Student: Which surface of the target, an EthD family reductase from Betaproteobacteria, does this nanobody cover?
Target: MIKVVSLWALPAGMSEDEFESWYVGKHIGDAQKIPGLRRYTVNRVVPEERANTRFYRMAELGFDTMDAARAAFESEEWRYAFADAKRYIGEFMRFYFDSTDIKR
Starting nanobody: QVQLQESGGGLVQAGGSLRLSCVASGRSISNDKVVWFRQAPGKERKFVAAILDDTLFYAESVKGRFTISRDNAKNTVHLQMNSLKPEDTAVYYCHSYDVSKREDYWGKGTQVTVSS

The two are predicted to dock like this:
Amino acid sequence: MIKVVSLWALPAGMSEDEFESWYVGKHIGDAQKIPGLRRYTVNRVVPEERANTRFYRMAELGFDTMDAARAAFESEEWRYAFADAKRYIGEFMRFYFDSTDIKR
Amino acid sequence: QVQLQESGGGLVQAGGSLRLSCVASGRSISNDKVVWFRQAPGKERKFVAAILDDTLFYAESVKGRFTISRDNAKNTVHLQMNSLKPEDTAVYYCHSYDVSKREDYWGKGTQVTVSS
């Protein structure tokens, strides 16, 4: 399983409320449409930890293969979602992991 | 054409409850991302709650007090607001996003006033 992790900060001057209205109301739906997406988890830094990091949210996207992940990020669906996201995302990092789930 | 209509606002004492409704006409919103937000005079618009299919999102300030729900048979999204505080006083707006068409729809808002 390939897991893509995206971390980002709020842009300078943007409130959490403005970001959340866009993120939840539009972005998640657009991102769900990218091809080959098998799993999608959205994460928000817990309130108690907001002062301890510059990052605000993290997304996890699961794909079967690296080729599937690359095709997803070259898709029209992603290009639209990313272009729409540009004014809502400050510092941004993306990582690709070979992921293994451990049974509980 | 497509319209969203909020209702259920009004004047209520602190500690009371209100139930807001957002009714859509002109299309089904059963597959839309629906967001409630609020705006107090002179303040920026604030996210309150959202429903994406069966997934629910809440602003921290309303968790445990507000509940969002969808009634697809009536093409309606509700916001149940309990334990209301004066700080909840605002105009409440619903917003619906059609992912397939990439189109936004907005209601005109309903006033909620919570007295001390």
């Amino acid at each position: 399983m390939i897991k893509v992790v995206s971390l980002w900060a709020l842009p300078a001057g943007m409130s959490e409320d403005e970001f959340e209205s866009w993120y939840v109301g539009k972005h998640i739906g657009d991102a769900q449409k990218i091809p080959g997406l098998r799993r999608y988890t959205v994460n928000r830094v817990v309130p108690e930890e907001r002062a301890n990091t510059r990052f605000y949210r993290m997304a996890e996207l699961g794909f079967d293969t690296m080729d599937a992940a690359r095709a997803a990020f070259e898709s029209e669906e992603w290009r639209y979602a990313f272009a729409d996201a540009k004014r809502y995302i400050g510092e941004f990092m993306r990582f690709y992991f070979d992921s293994t789930d451990i049974k509980r | 054409q497509v319209q969203l209509q909020e209702s259920g606002g009004g004047l209520v004492q602190a500690g009371g409850s209100l139930r807001l409704s957002c009714v859509a006409s002109g299309r089904s919103i059963s597959n839309d991302k629906v967001v409630w937000f609020r705006q107090a005079p002179g303040k920026e618009r604030k996210f309150v709650a959202a429903i994406l299919d069966d997934t629910l999102f809440y602003a921290e300030s309303v968790k445990g007090r507000f509940t969002i729900s969808r009634d697809n048979a009536k093409n309606t999204v509700h916001l149940q607001m309990n334990s209301l505080k004066p700080e909840d006083t605002a105009v409440y707006y619903c917003h619906s996003y059609d992912v397939s068409k990439r189109e936004d729809y907005w209601g005109k808002g309903t006033q909620v006033t919570v007295s001390s």

Tutor: Mostly a helical face running from Asp17 to Lys33, plus Val42 and Arg44 on a strand and Glu76 and Tyr80 on another helix. Numbering is sequential along each chain, not an antibody scheme. All structures and binding effects here are computed, not measured in a laboratory.

Student: What do K33V and V99P do to affinity?

Tutor: The binder's Lys33, in CDR1, touches target Gly29 and hydrogen-bonds to Gln32; its Val99, in CDR3, rests on target Gly29 and Lys33. The swaps raise predicted affinity, making this design our reference, the best so far. Val33 settles on target Gly25, Pro99 keeps valine's contacts, and binder Ser100 gains a hydrogen bond to target Lys33. Valine may suit the exposed backbone at a glycine, and proline may stiffen the loop.

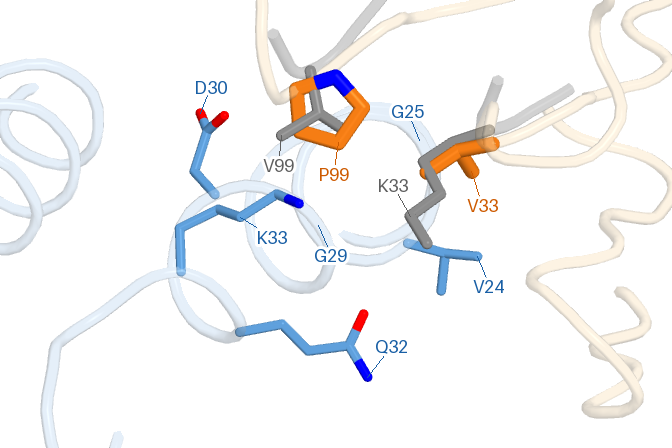
K33V and V99P near target Gly25, Gly29, Gln32 and Lys33, with old side chains gray, new ones orange and target residues blue. Here and below, any dashes link polar atoms that lie close in one sampled model; the description keeps to bonds found in a majority of the models.

Student: Are D54E, S100D and D104G an improvement?

Tutor: Of these binder positions, only Ser100 steadily touches the target, through that hydrogen bond. Yes, the model favors them, and this becomes the reference. Asp100 forms a salt bridge with target Lys33, plausibly the source of the gain, since the other two still make no steady contact.

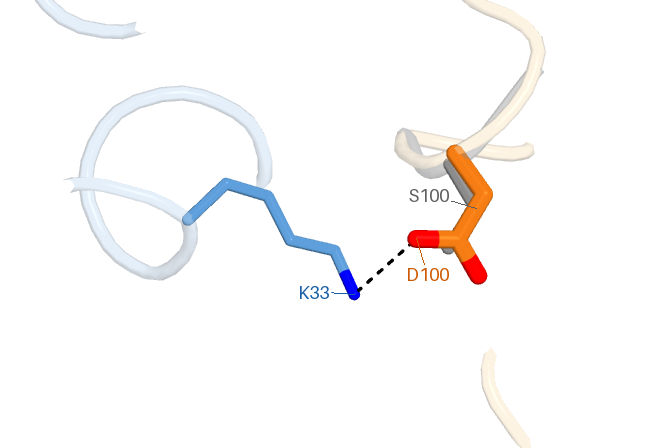
S100D beside target Lys33.

Student: Do V35A, L52P and Y97I help or hurt?

Tutor: Binder Val35 grazes target Gly25, and Leu52 in CDR2 brushes Ile28 and Gln32. Tyr97 in CDR3 lies against target Lys26 and Asp30, hydrogen-bonding to both. The swaps hurt predicted binding badly, leaving no reliable pose. Isoleucine lacks tyrosine's ring and hydroxyl, and proline could distort CDR2.

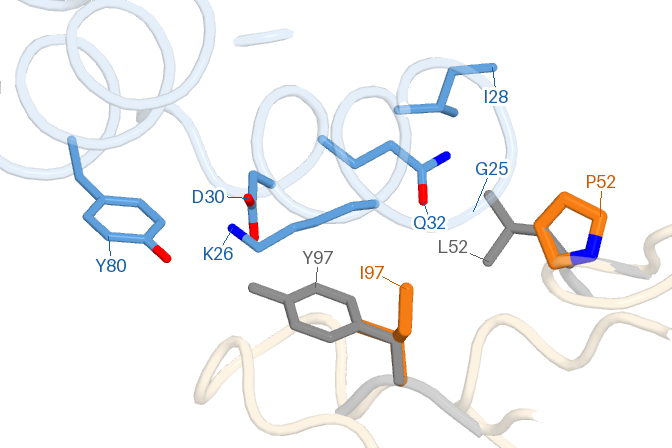
Y97I and L52P, overlaid on the reference pose, near target Lys26, Ile28 and Asp30.

Student: Could you say whether V35S, Y97Q and D100P are favorable?

Tutor: They replace the binder's light touch on Gly25, its tyrosine and its bridge to target Lys33. The prediction is strongly unfavorable, and the binder cannot be placed with confidence. Disturbing two CDR3 contacts at once may be too much.

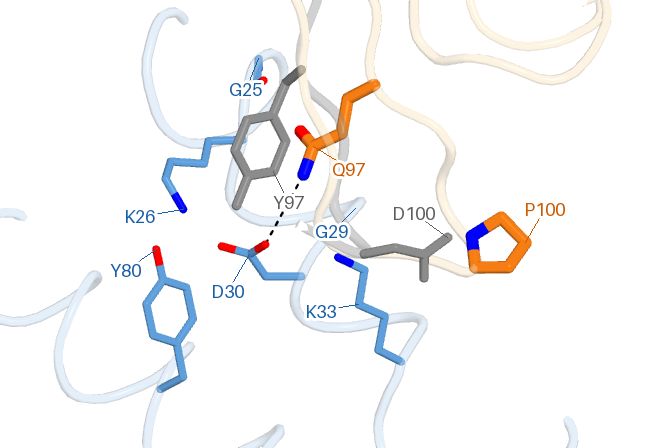
Y97Q and D100P near target Lys26, Asp30 and Lys33.

Student: Should I worry about F57Y with Y97L?

Tutor: Binder Phe57, in CDR2, covers the hydrophobic target residues Val24 and Ile28, while Tyr97 holds Lys26 and Asp30. Yes, binding is predicted to worsen sharply, with no dependable pose. Leucine's side chain cannot hydrogen-bond, and a hydroxyl at 57 may sit poorly on a greasy patch.

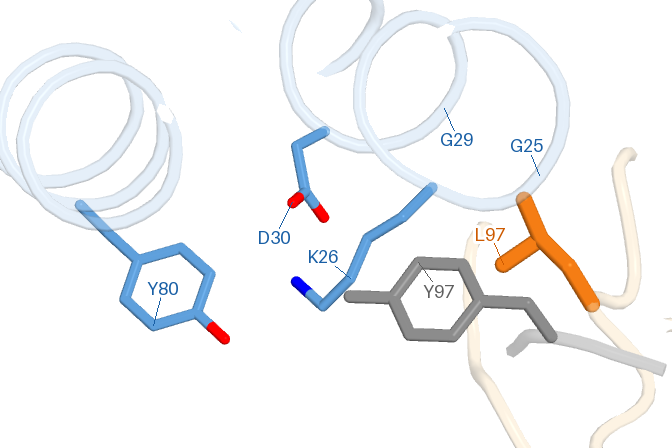
Y97L near target Lys26 and Asp30.

Student: Does a design with L52R and R102K gain or lose affinity?

Tutor: Binder Leu52 skims target Ile28 and Gln32; Arg102, in CDR3, pairs with Glu76 and leans on Tyr80. It loses a great deal of predicted affinity, and its placement is uncertain. Lysine keeps the charge but lacks arginine's flat, ring-friendly end, while Arg52 might bring charge too near Ile28.

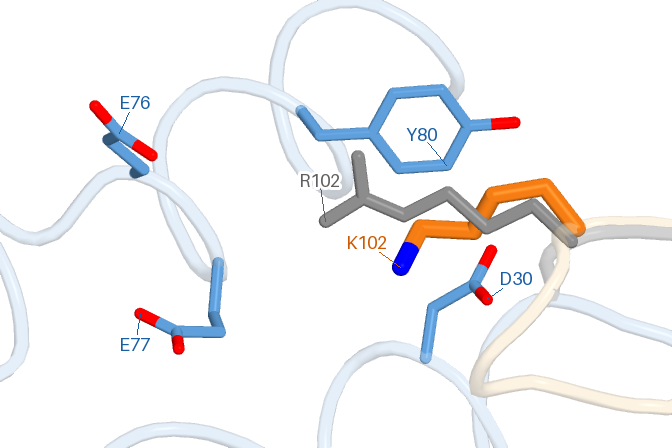
R102K near target Glu76 and Tyr80.

Student: What do Y97Q, P99N and D100E do?

Tutor: These CDR3 positions hold target Lys26 and Asp30, Gly29 and Lys33, and Lys33 again, respectively. Computed affinity falls steeply. Gln97 only rests against Lys26, though Asn99 hydrogen-bonds to Asp30 and the Lys26 backbone, and Glu100 keeps the salt bridge. Those polar contacts apparently cannot replace the tyrosine, the proline or both.

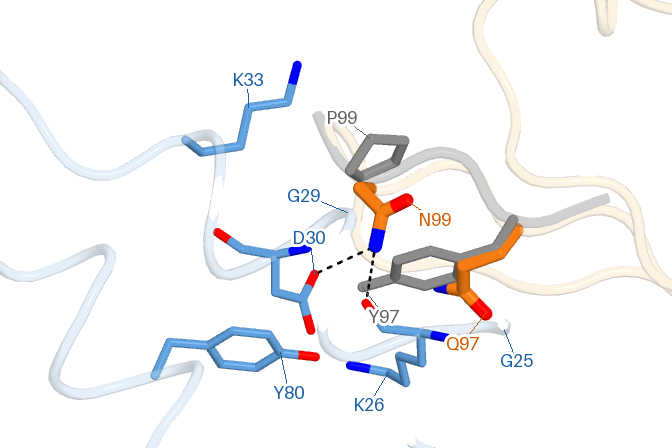
Y97Q and P99N near target Lys26, Gly29 and Asp30.

Student: Is restoring two starting residues, with V33K and E54D, an improvement?

Tutor: Binder Val33 sits on target Gly25, and Glu54 has no steady partner. No, it is a predicted step backward. The binder's Lys33 returns to Gly29 and Gln32, and CDR2 regains some packing. With Asp54 also unengaged, the likelier cause is losing valine's fit at Gly25.

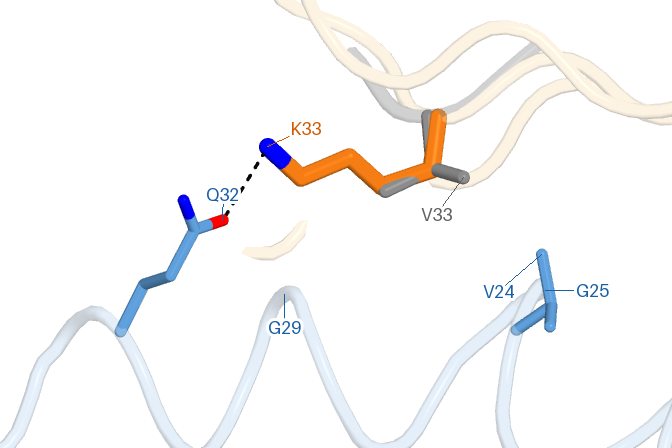
V33K near target Gly25, Gly29 and Gln32.

Student: Do F57W, Y97F and P99V help or hurt?

Tutor: Binder Phe57 covers Val24 and Ile28, Tyr97 bonds to Lys26 and Asp30, and Pro99 meets target Gly29 and Lys33. They hurt greatly in the model, which finds no convincing pose. The lost hydroxyl, tryptophan's bulk or a looser loop could each contribute.

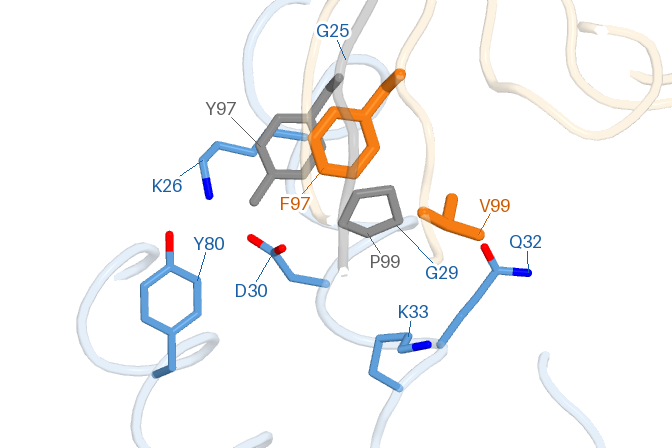
Y97F and P99V near target Lys26, Gly29, Asp30 and Lys33.

Student: Are D53L, T55S and K101S favorable?

Tutor: None of these binder residues, two in CDR2 and one in CDR3, steadily contacts the target. Yes, the prediction is favorable, and this becomes the reference. The replacements make no steady contact either. Binder Leu52 now packs against Ile28, and Pro99 slips off target Lys33, but the contacts don't really explain the gain.

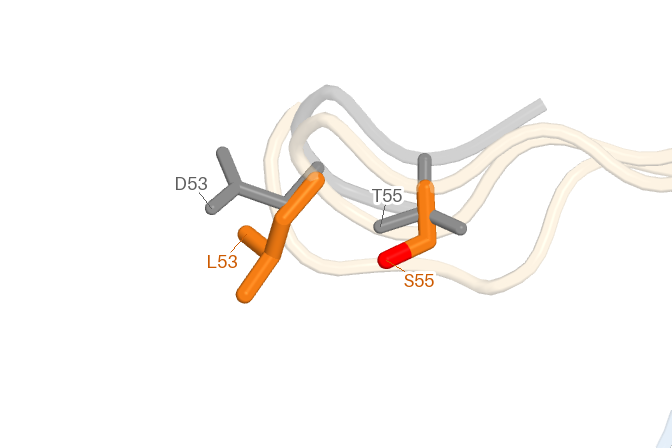
D53L and T55S, with no target residue close enough to be drawn.

Student: I'm worried P99W and R102M might wreck binding. Should I be?

Tutor: Binder Pro99 lies on target Gly29, and Arg102 engages Glu76 and Tyr80. Yes, expect much weaker binding. Trp99 reaches target Gly29 and Lys33, and Met102 keeps Tyr80, but the salt bridges from binder positions 100 and 102 both vanish. Extra nonpolar surface seems a poor trade for them.

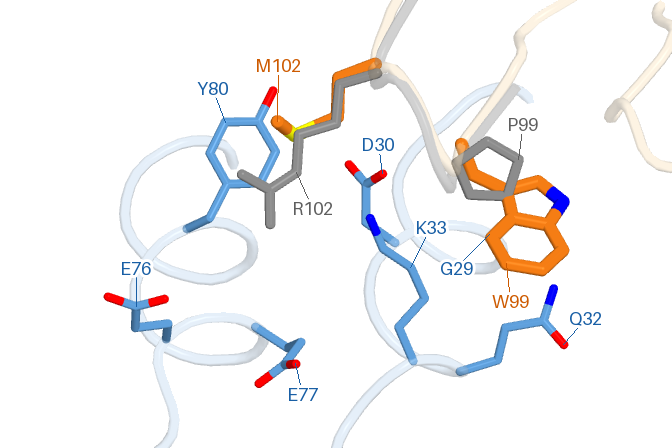
P99W and R102M near target Gly29, Lys33, Glu76 and Tyr80.

Student: Is affinity gained or lost with V33Y, F57T and S101A?

Tutor: Binder Val33 touches Gly25, Phe57 now spans Val24, Ile28 and Val42, and Ser101 has no regular partner. Much is lost, by prediction, and no trustworthy pose emerges. Threonine is probably too small for that hydrophobic patch, and tyrosine may crowd the helix.

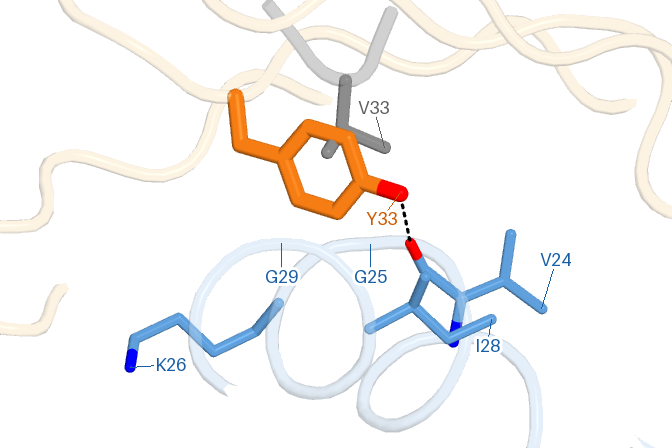
V33Y near target Val24, Gly25 and Ile28.

Student: What do V33K and D100S do?

Tutor: Binder Val33 rests on Gly25, and Asp100 pairs with target Lys33. Reverting both lowers predicted affinity drastically and leaves the pose in doubt. That fits the idea that both contacts matter, without separating their shares.

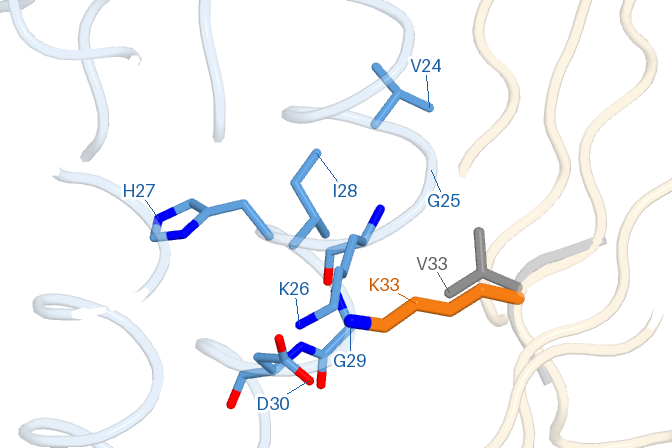
V33K, overlaid on the reference pose, near target Gly25 and Gly29.

Student: Do V33L and Y58W improve on the reference?

Tutor: Binder Val33 contacts Gly25, while Tyr58 in CDR2 just grazes target Arg44. No, they are predicted to be on par, so the reference stays. Leu33 spreads over Gly25, Lys26 and Ile28, and Trp58 still only grazes Arg44. Position 33 seems to accept a somewhat larger aliphatic side chain, though more contact need not mean better binding.

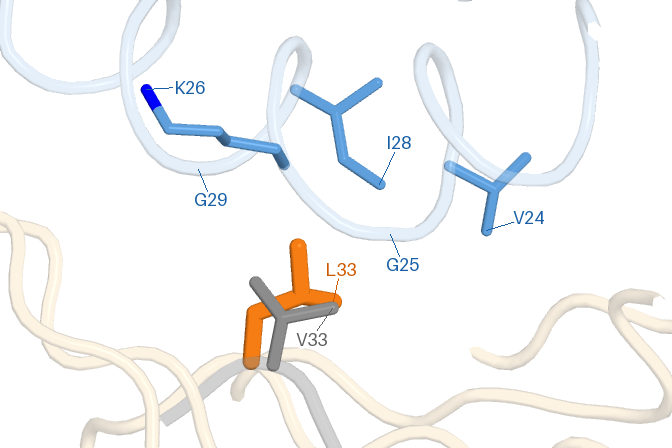
V33L near target Gly25, Lys26 and Ile28.

Student: Do V33A and Y97T help or hurt?

Tutor: Binder Val33 covers Gly25, and Tyr97 grips Lys26 and Asp30. The swaps hurt modelled binding severely. Both replacements merely brush Gly25, and the salt bridges to target Asp17 and Lys33 disappear. These shorter side chains probably leave gaps that let the binder shift.

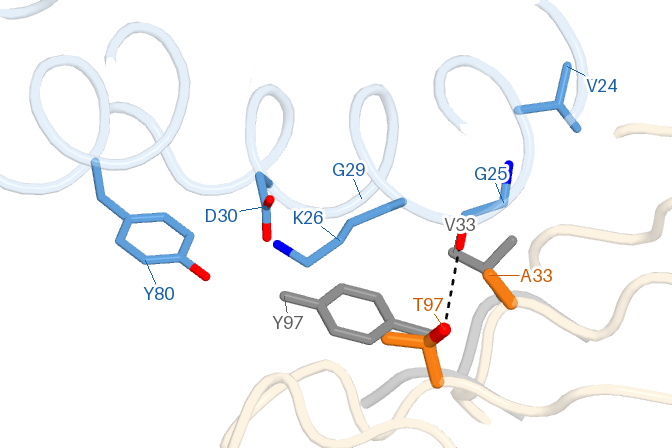
V33A and Y97T near target Gly25, Lys26 and Asp30.

Student: Are Y97F and D100N favorable?

Tutor: Binder Tyr97 hydrogen-bonds to Lys26 and Asp30, and Asp100 bridges to target Lys33. No, they are predicted to be highly unfavorable. Phe97 keeps the packing but loses the hydrogen bonds, and Asn100 offers only a neutral hydrogen bond. Shapes barely change, suggesting that the hydroxyl, the charge or both matter.

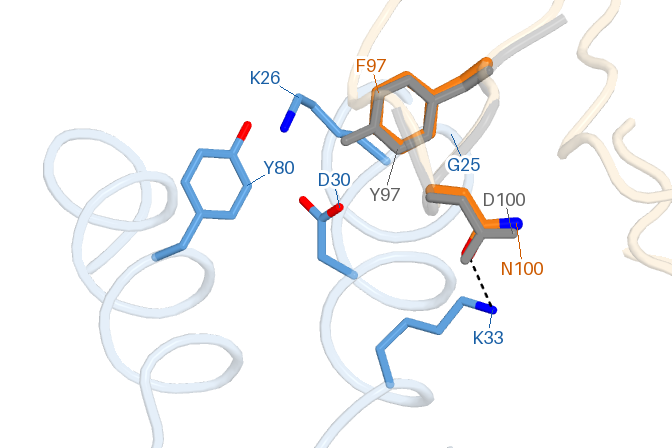
Y97F and D100N near target Lys26, Asp30 and Lys33.

Student: Which design is best overall?

Tutor: The one combining K33V, V99P, D54E, S100D, D104G, D53L, T55S and K101S. Its predicted binding is far better than the starting design's, and its modelled interface is confident.
Best design: QVQLQESGGGLVQAGGSLRLSCVASGRSISNDVVVWFRQAPGKERKFVAAILLESLFYAESVKGRFTISRDNAKNTVHLQMNSLKPEDTAVYYCHSYDPDSREGYWGKGTQVTVSS

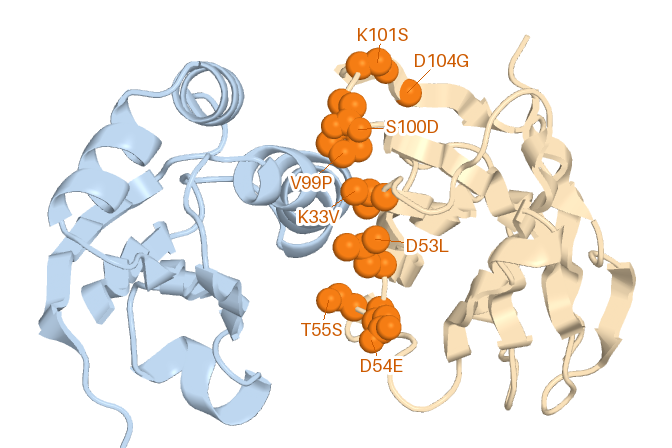
The whole complex, target pale blue and binder pale orange, with side chains that differ from the start as orange spheres.

Student: So what does this target want from a binder?

Tutor: The predictions favor medium aliphatic side chains at binder positions 33 and 52, over target Gly25 and Ile28, and phenylalanine at 57 on Val24, Ile28 and Val42. In CDR3 they favor tyrosine at 97 for Lys26 and Asp30, compact proline at 99 over Gly29, an acid at 100 for target Lys33, and arginine at 102 for Glu76 and Tyr80. In the binder's framework, never varied here, Phe37 and Phe47 cover Ser21, while Lys46 and Glu60 pair with target Asp17 and Arg44.

They argue against lysine at binder position 33, giving up the CDR3 salt bridges and, most consistently, replacing Tyr97. Every design tried here changes several residues together, so each single-position preference remains an inference.